# A nanobody against nitrite reductase, mutation by mutation

The target is a nitrite reductase from Pseudomonadota, possibly a single domain of the enzyme. The binding site spans several strands, a little helix, nearby loops and the C-terminal tail.

Target sequence: MEWLALGSIEEIPALGGRYVDTPQGQIAILRNENDEIFAVSNRCPHRGGPLSEGFVSGKIVFCPLHNWQIDLEKGEAMAPDHGCVKTFPVKIEDQQVWLGLVGVTP

Starting nanobody: EVQLLESGGGEVQPGGSLRLSCAASGFTFSGWKMHWYRQAPGKQREWVSTIKADGGTDYAESVKGRFTISRDNAKNTLYLQMSSLRAEDTAVYYCARIVGYSPAAGVWGQGTLVTVKP

This is the structural model for those sequences.
Amino acid sequence: MEWLALGSIEEIPALGGRYVDTPQGQIAILRNENDEIFAVSNRCPHRGGPLSEGFVSGKIVFCPLHNWQIDLEKGEAMAPDHGCVKTFPVKIEDQQVWLGLVGVTP
Amino acid sequence: EVQLLESGGGEVQPGGSLRLSCAASGFTFSGWKMHWYRQAPGKQREWVSTIKADGGTDYAESVKGRFTISRDNAKNTLYLQMSSLRAEDTAVYYCARIVGYSPAAGVWGQGTLVTVKP
Repeated sequence: MEWLALGSIEEIPALGGRYVDTPQGQIAILRNENDEIFAVSNRCPHRGGPLSEGFVSGKIVFCPLHNWQIDLEKGEAMAPDHGCVKTFPVKIEDQQVWLGLVGVTP
Repeated sequence: EVQLLESGGGEVQPGGSLRLSCAASGFTFSGWKMHWYRQAPGKQREWVSTIKADGGTDYAESVKGRFTISRDNAKNTLYLQMSSLRAEDTAVYYCARIVGYSPAAGVWGQGTLVTVKP
């Protein structure tokens, strides 16, 4: 696993997010009201809406296009909706947000 | 262990050409978009050009038509072909792999100096 420095937590809108481009696709970096950070693929499972533009509350992001609620810990749409998004490891050290990727390098 | 190492800088007359190289190691080069930045004396570092993993390119207006970014994924090398050089192009040129939303958090080379004599 490779840890990639993304930037300061302060640069992520509270109750919202930013995205980053990686070889594994675009990843939403989401920040809730308690400054917890979540990383998920930046596409809503049904129509691909950008989750980085969604509203974040607790451990849920609301898809901006369809109002789907996505569980950020499980990477799943909440009932009655269905579908999955890939989740990614994230950590915060001294206000610095780090993203974990399983690299393809030996 | 991730390293970027620029080379090819030097002194050149106005209107001249230089080709910069950036040797990359410690990561899967072909999967990442890569950037050139530059920093003139007394100025902030500024974006010059970007090449995406799929080969798509973009340029700052000040260099469009004069600079060409390219990559050789087999050699893990990023290039910047500079032509029609002007005094304003004098700067330390950096290659960068910027993953995050903050360029300062990215991986940067040491830089290579380009001096265009007045």

Numbering is sequential along each chain, with no antibody scheme. Initially, binder K33 and R97 form salt bridges with target D21 and E2 respectively, while binder Y101 and S102 make backbone hydrogen bonds with target L6. Every structure is modelled, and every verdict on binding is a prediction drawn from that model, not a measurement.

## V to L at position 99

Binder V99, in CDR3, rests against target L4. What does one more carbon do?

Predicted binding is weaker, so the starting design remains the current lead. The variant has no reliable pose, leaving crowding as only a possible explanation.

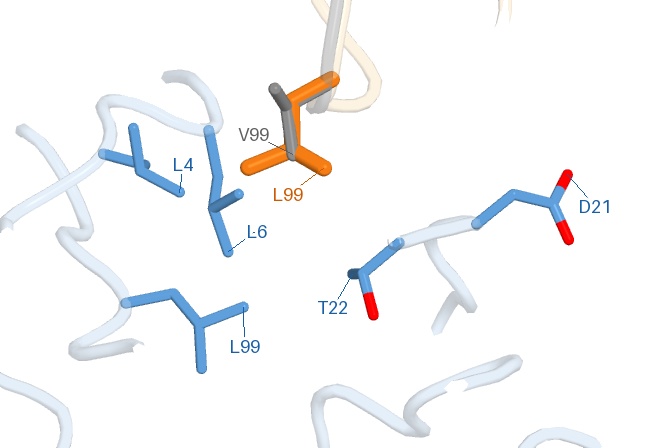
V to L at position 99 near target L4, L6, D21 and T22, with the old side chain gray, the new one orange and target residues blue. Dashes in these pictures mark polar contacts in a single prediction; the text counts only contacts that most of the models share.

## T to I at position 28

In CDR1, binder T28 grazes target V104 and T105. How does isoleucine compare?

It brings a predicted gain and is carried forward. Binder I28 lies along target V104, T105 and P106, with a backbone-to-backbone hydrogen bond to V104. The more hydrophobic side chain probably helps settle the tail against CDR1.

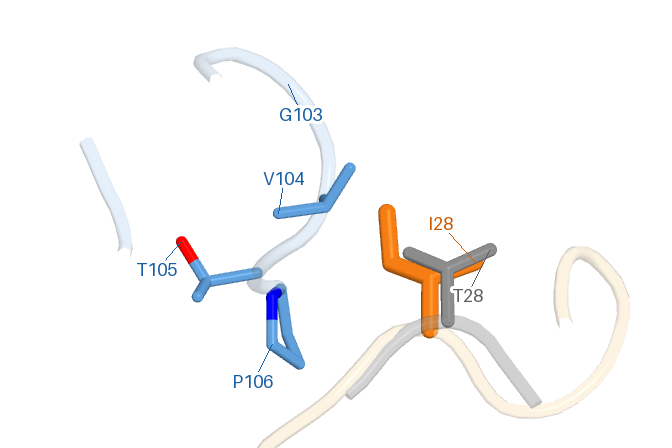
T to I at position 28, with target G103 through P106.

## F to S at position 27

Binder F27 only brushes target V104, T105 and P106. Does its ring matter?

With serine, the modelled interaction gets weaker. S27 makes no lasting contact, and although binder W32 picks up target T22, binder I28 loses its hydrogen bond and its packing against target V104 and T105. The ring may support the loop shape that positions its neighbor.

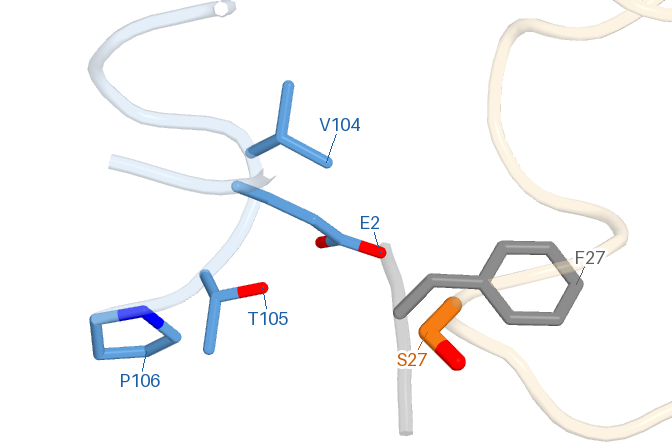
F to S at position 27, with target E2 and V104 through P106.

## A to W at position 105

Binder A105, in CDR3, touches target A5. What happens with a much larger side chain?

Predicted affinity is lower. W105 reaches target A5, G7 and Q96, and binder W32 adds target L101, but binder I28 loses the same tail contacts as in the previous trial. That loss seems to outweigh the additions.

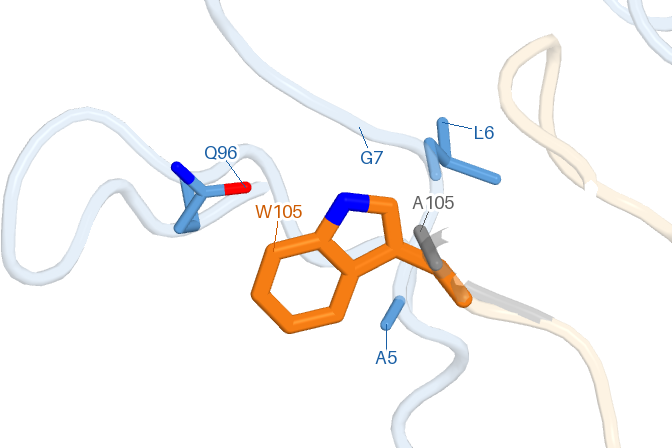
A to W at position 105, with target A5, G7 and Q96.

## G to L at position 31 and Y to F at position 101

Binder G31 scarcely meets target P23. Binder Y101 sits among target L6, G7, S8, E11, I12 and R18, hydrogen bonding to the G7 and S8 backbone. What follows when both become more hydrophobic?

The pair makes a better predicted binder and enters the current lead. Binder L31 contacts target P23 and V104. Binder F101 gives up target S8 and the hydrogen bond to G7, keeps the backbone bond to L6, and adds target V20 and I29. Extra nonpolar packing is a plausible cause, but this trial cannot separate the mutations.

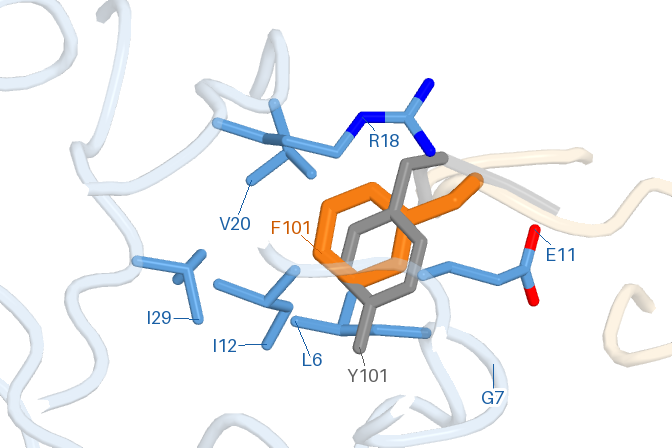
Y to F at position 101, with target L6, I12, R18, V20 and I29.

## I to F at position 28

Binder I28 lines target V104 through P106. Would a ring change anything?

Predicted binding is about the same, and isoleucine stays. F28 preserves the packing and backbone bond and adds target G103, suggesting that isoleucine already supplies enough bulk.

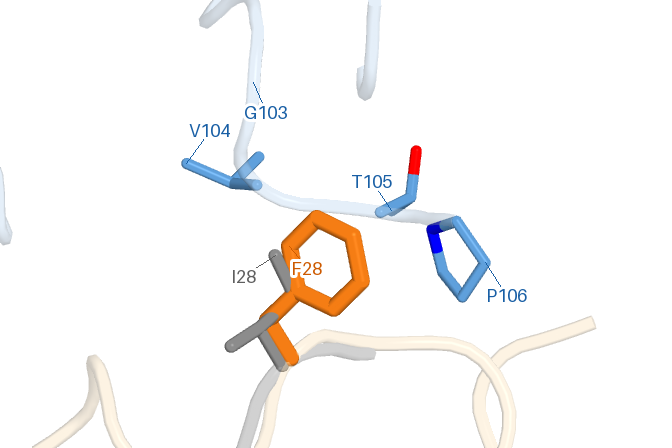
I to F at position 28, with target G103 through P106.

## R to K at position 97 and V to M at position 99

In CDR3, binder R97 pairs with target E2, and V99 now touches target L4 and L6. What if one stays positive and the other nonpolar, but both change shape?

The predicted loss is large, and no dependable pose emerges. Lysine's shorter reach, methionine's greater length or both could be responsible.

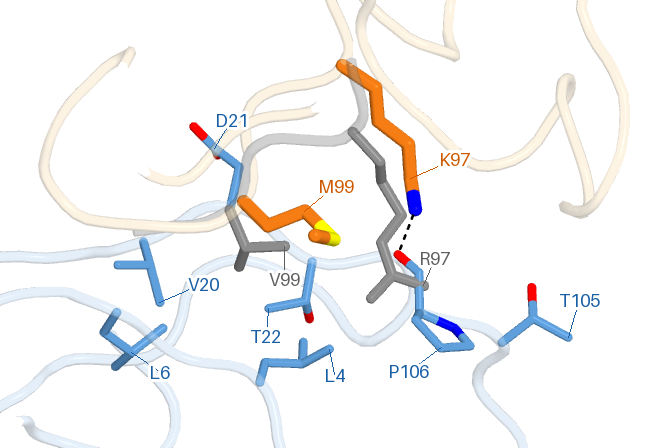
R to K at position 97 and V to M at position 99, with target residues including L4, L6 and D21.

## W to F at position 32

Binder W32, in CDR1, contacts target L4, P23 and V104. How does a smaller aromatic fare?

The modelled interaction gets stronger, and F32 joins the current lead. It retains target P23 and V104 but lets go of L4. The contacts do not explain the gain, though a single ring may fit more easily.

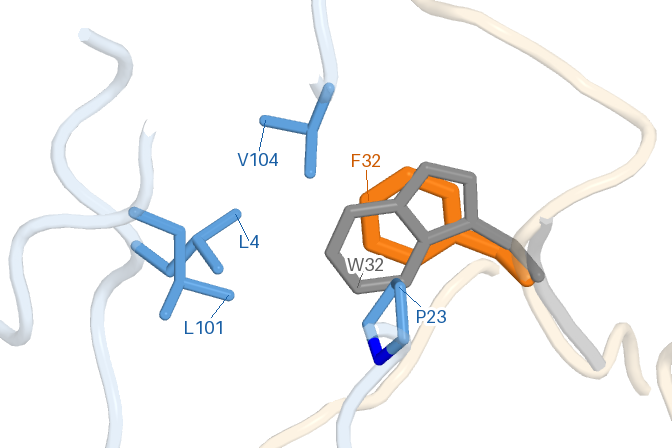
W to F at position 32, with target L4, P23 and V104.

## L to N at position 31

Binder L31 leans on target P23 and V104. What about a polar side chain of similar size?

This variant is a poorer predicted binder. N31 keeps only target P23, and its amide probably suits this nonpolar patch less well than leucine does.

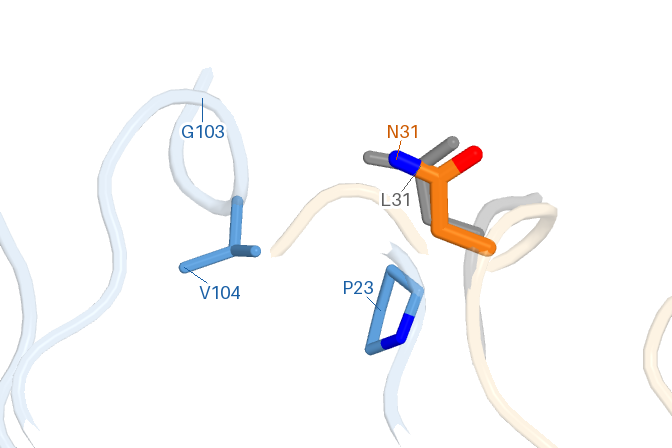
L to N at position 31, with target P23, G103 and V104.

## R to D at position 97

Binder R97 forms the salt bridge to target E2. What does reversing its charge do?

Predicted affinity is far lower. The nanobody cannot be placed with confidence, plausibly because aspartate turns attraction to E2 into repulsion.

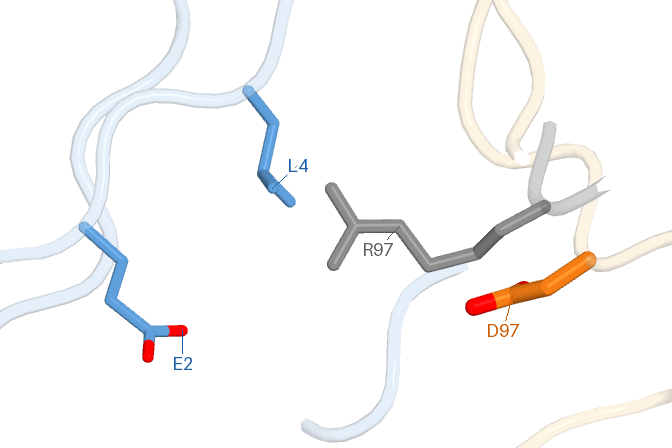
R to D at position 97, with target E2 and L4.

## V to D at position 99

Binder V99 sits against target L4. How is a small acid received here?

Predicted affinity is essentially unchanged, and valine is kept. D99 still touches target L4, while binder R97 loses its bridge to target E2. The contacts do not explain why this costs nothing overall. Given the leucine result, compactness may matter more here than hydrophobicity.

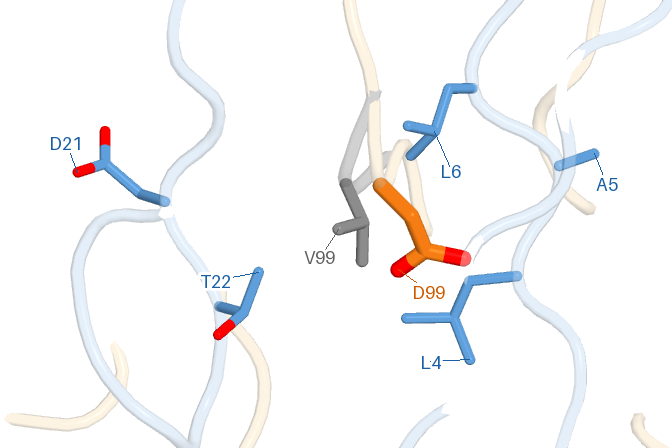
V to D at position 99, with target L4, L6 and D21.

## R to S at position 97

In the current lead, binder R97 still pairs with target E2. What if it becomes small and neutral?

Predicted binding is much weaker, with no trustworthy pose. Serine cannot repel E2, so arginine itself seems important, perhaps for its shape as well as its charge.

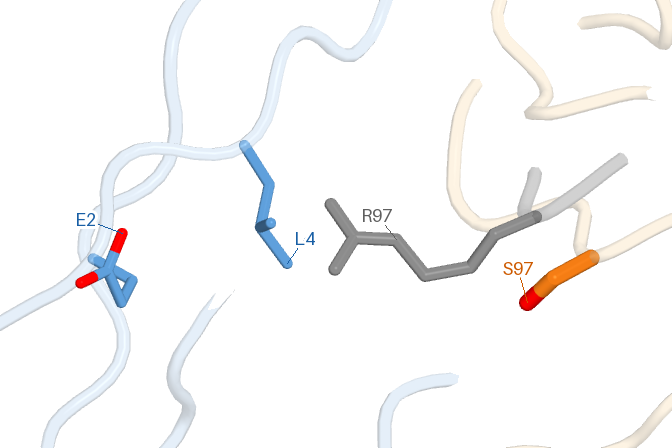
R to S at position 97, with target E2 and L4.

## F to I at position 101

Binder F101 nestles among target L6, G7, E11, I12, R18 and V20. How does a branched side chain compare?

The result is a predicted loss. I101 keeps the backbone bond to target L6 but packs against only I12 and R18, while binder F32 gains target L4. Isoleucine probably fills this pocket less completely than a ring.

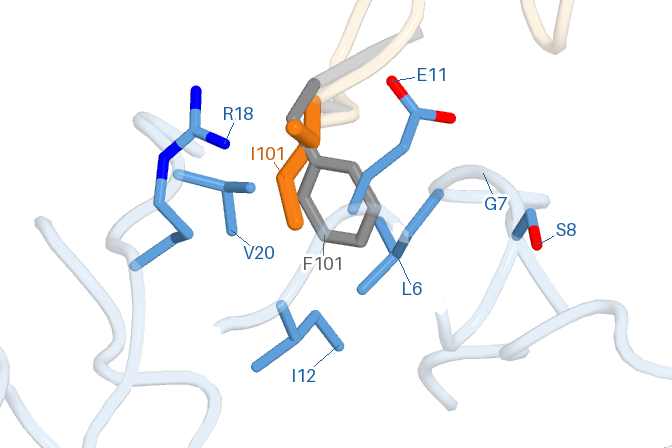
F to I at position 101, with target L6, E11, I12, R18 and V20.

## I to L at position 28

Binder I28 runs beside target V104, T105 and P106. Does its branch point matter?

The modelled interaction holds roughly level, so isoleucine remains. L28 makes the same contacts, backbone bond included, suggesting that the tail accepts several hydrophobic shapes.

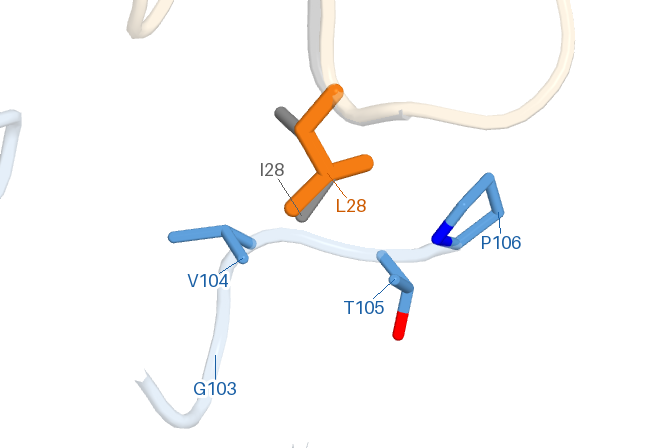
I to L at position 28, with target G103 through P106.

## I to W at position 28 and G to L at position 100

Binder I28 holds the target's tail, while G100 in CDR3 skims target A5, L6 and V20. What comes of enlarging both?

The variant is a far poorer predicted binder. It has no convincing pose, and this trial alone cannot assign the loss to either mutation.

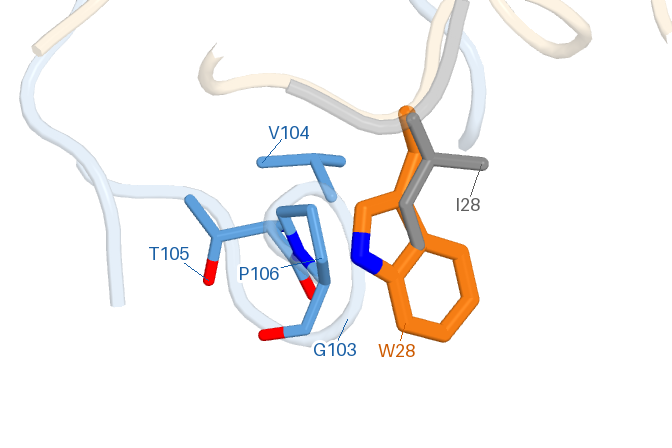
I to W at position 28, laid onto the earlier design's pose, with target G103 through P106.

## F to M at position 32

Binder F32 presses against target P23 and V104. What happens when a flexible chain replaces the ring?

The modelled interaction gets much weaker. There is no reliable pose to inspect, but since both tryptophan and phenylalanine pack here, a flat, rigid side chain may be needed.

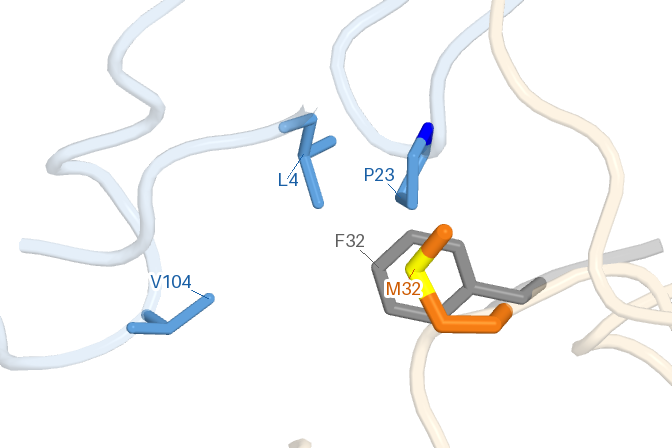
F to M at position 32, with target L4, P23 and V104.

## G to L at position 100

Binder G100 lightly touches target A5, L6 and V20. What does leucine do on its own?

It causes a large predicted loss and leaves the pose uncertain. Glycine may allow a close approach or a backbone turn that leucine cannot. This mutation could account for the earlier paired loss, so tryptophan's effect at position 28 remains unknown.

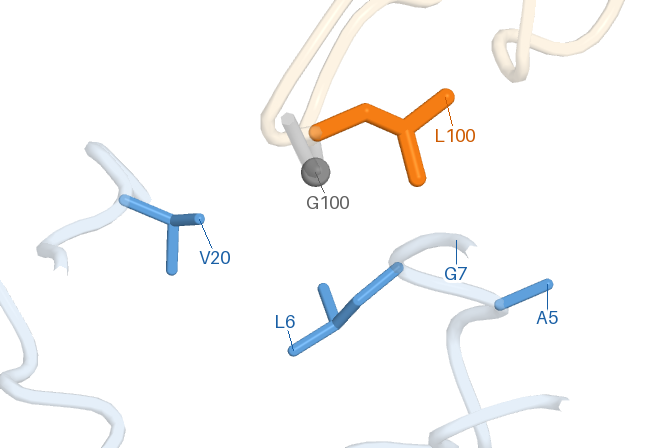
G to L at position 100, with target A5, L6, G7 and V20.

## What this target wants from a binder

The best design overall: EVQLLESGGGEVQPGGSLRLSCAASGFIFSLFKMHWYRQAPGKQREWVSTIKADGGTDYAESVKGRFTISRDNAKNTLYLQMSSLRAEDTAVYYCARIVGFSPAAGVWGQGTLVTVKP

It carries T to I at position 28, G to L at position 31, W to F at position 32 and Y to F at position 101. Its predicted binding is far stronger than the starting design's, with moderate confidence in the modelled interface.

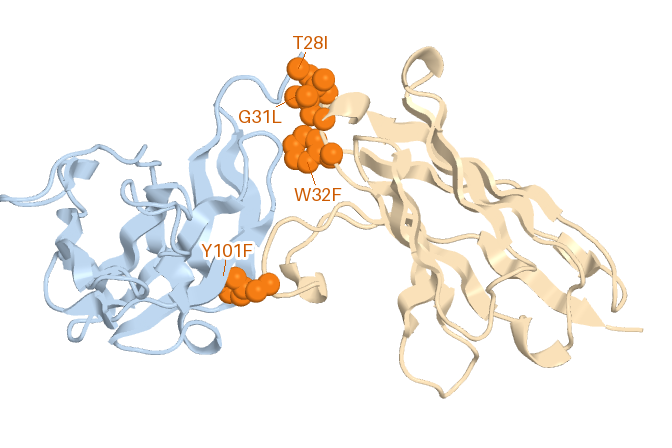
The final complex, with the target pale blue, the binder pale orange and side chains that differ from the start as orange spheres.

In CDR1, the predictions favor a nonpolar face toward target P23 and the tail: isoleucine, leucine or phenylalanine at position 28, leucine at 31 and phenylalanine at 32, with F27 retained as a likely support. In CDR3, they favor arginine at 97 opposite target E2, a compact residue at 99, glycine at 100 and phenylalanine at 101 in the pocket beside target L6. Binder K33 and S102 keep their bonds to target D21 and L6, though neither is varied.

The predictions disfavor added bulk at binder positions 99, 100 and 105, polar residues at 28 and 31, removal of the rings at 27, 32 and 101, and replacement of R97.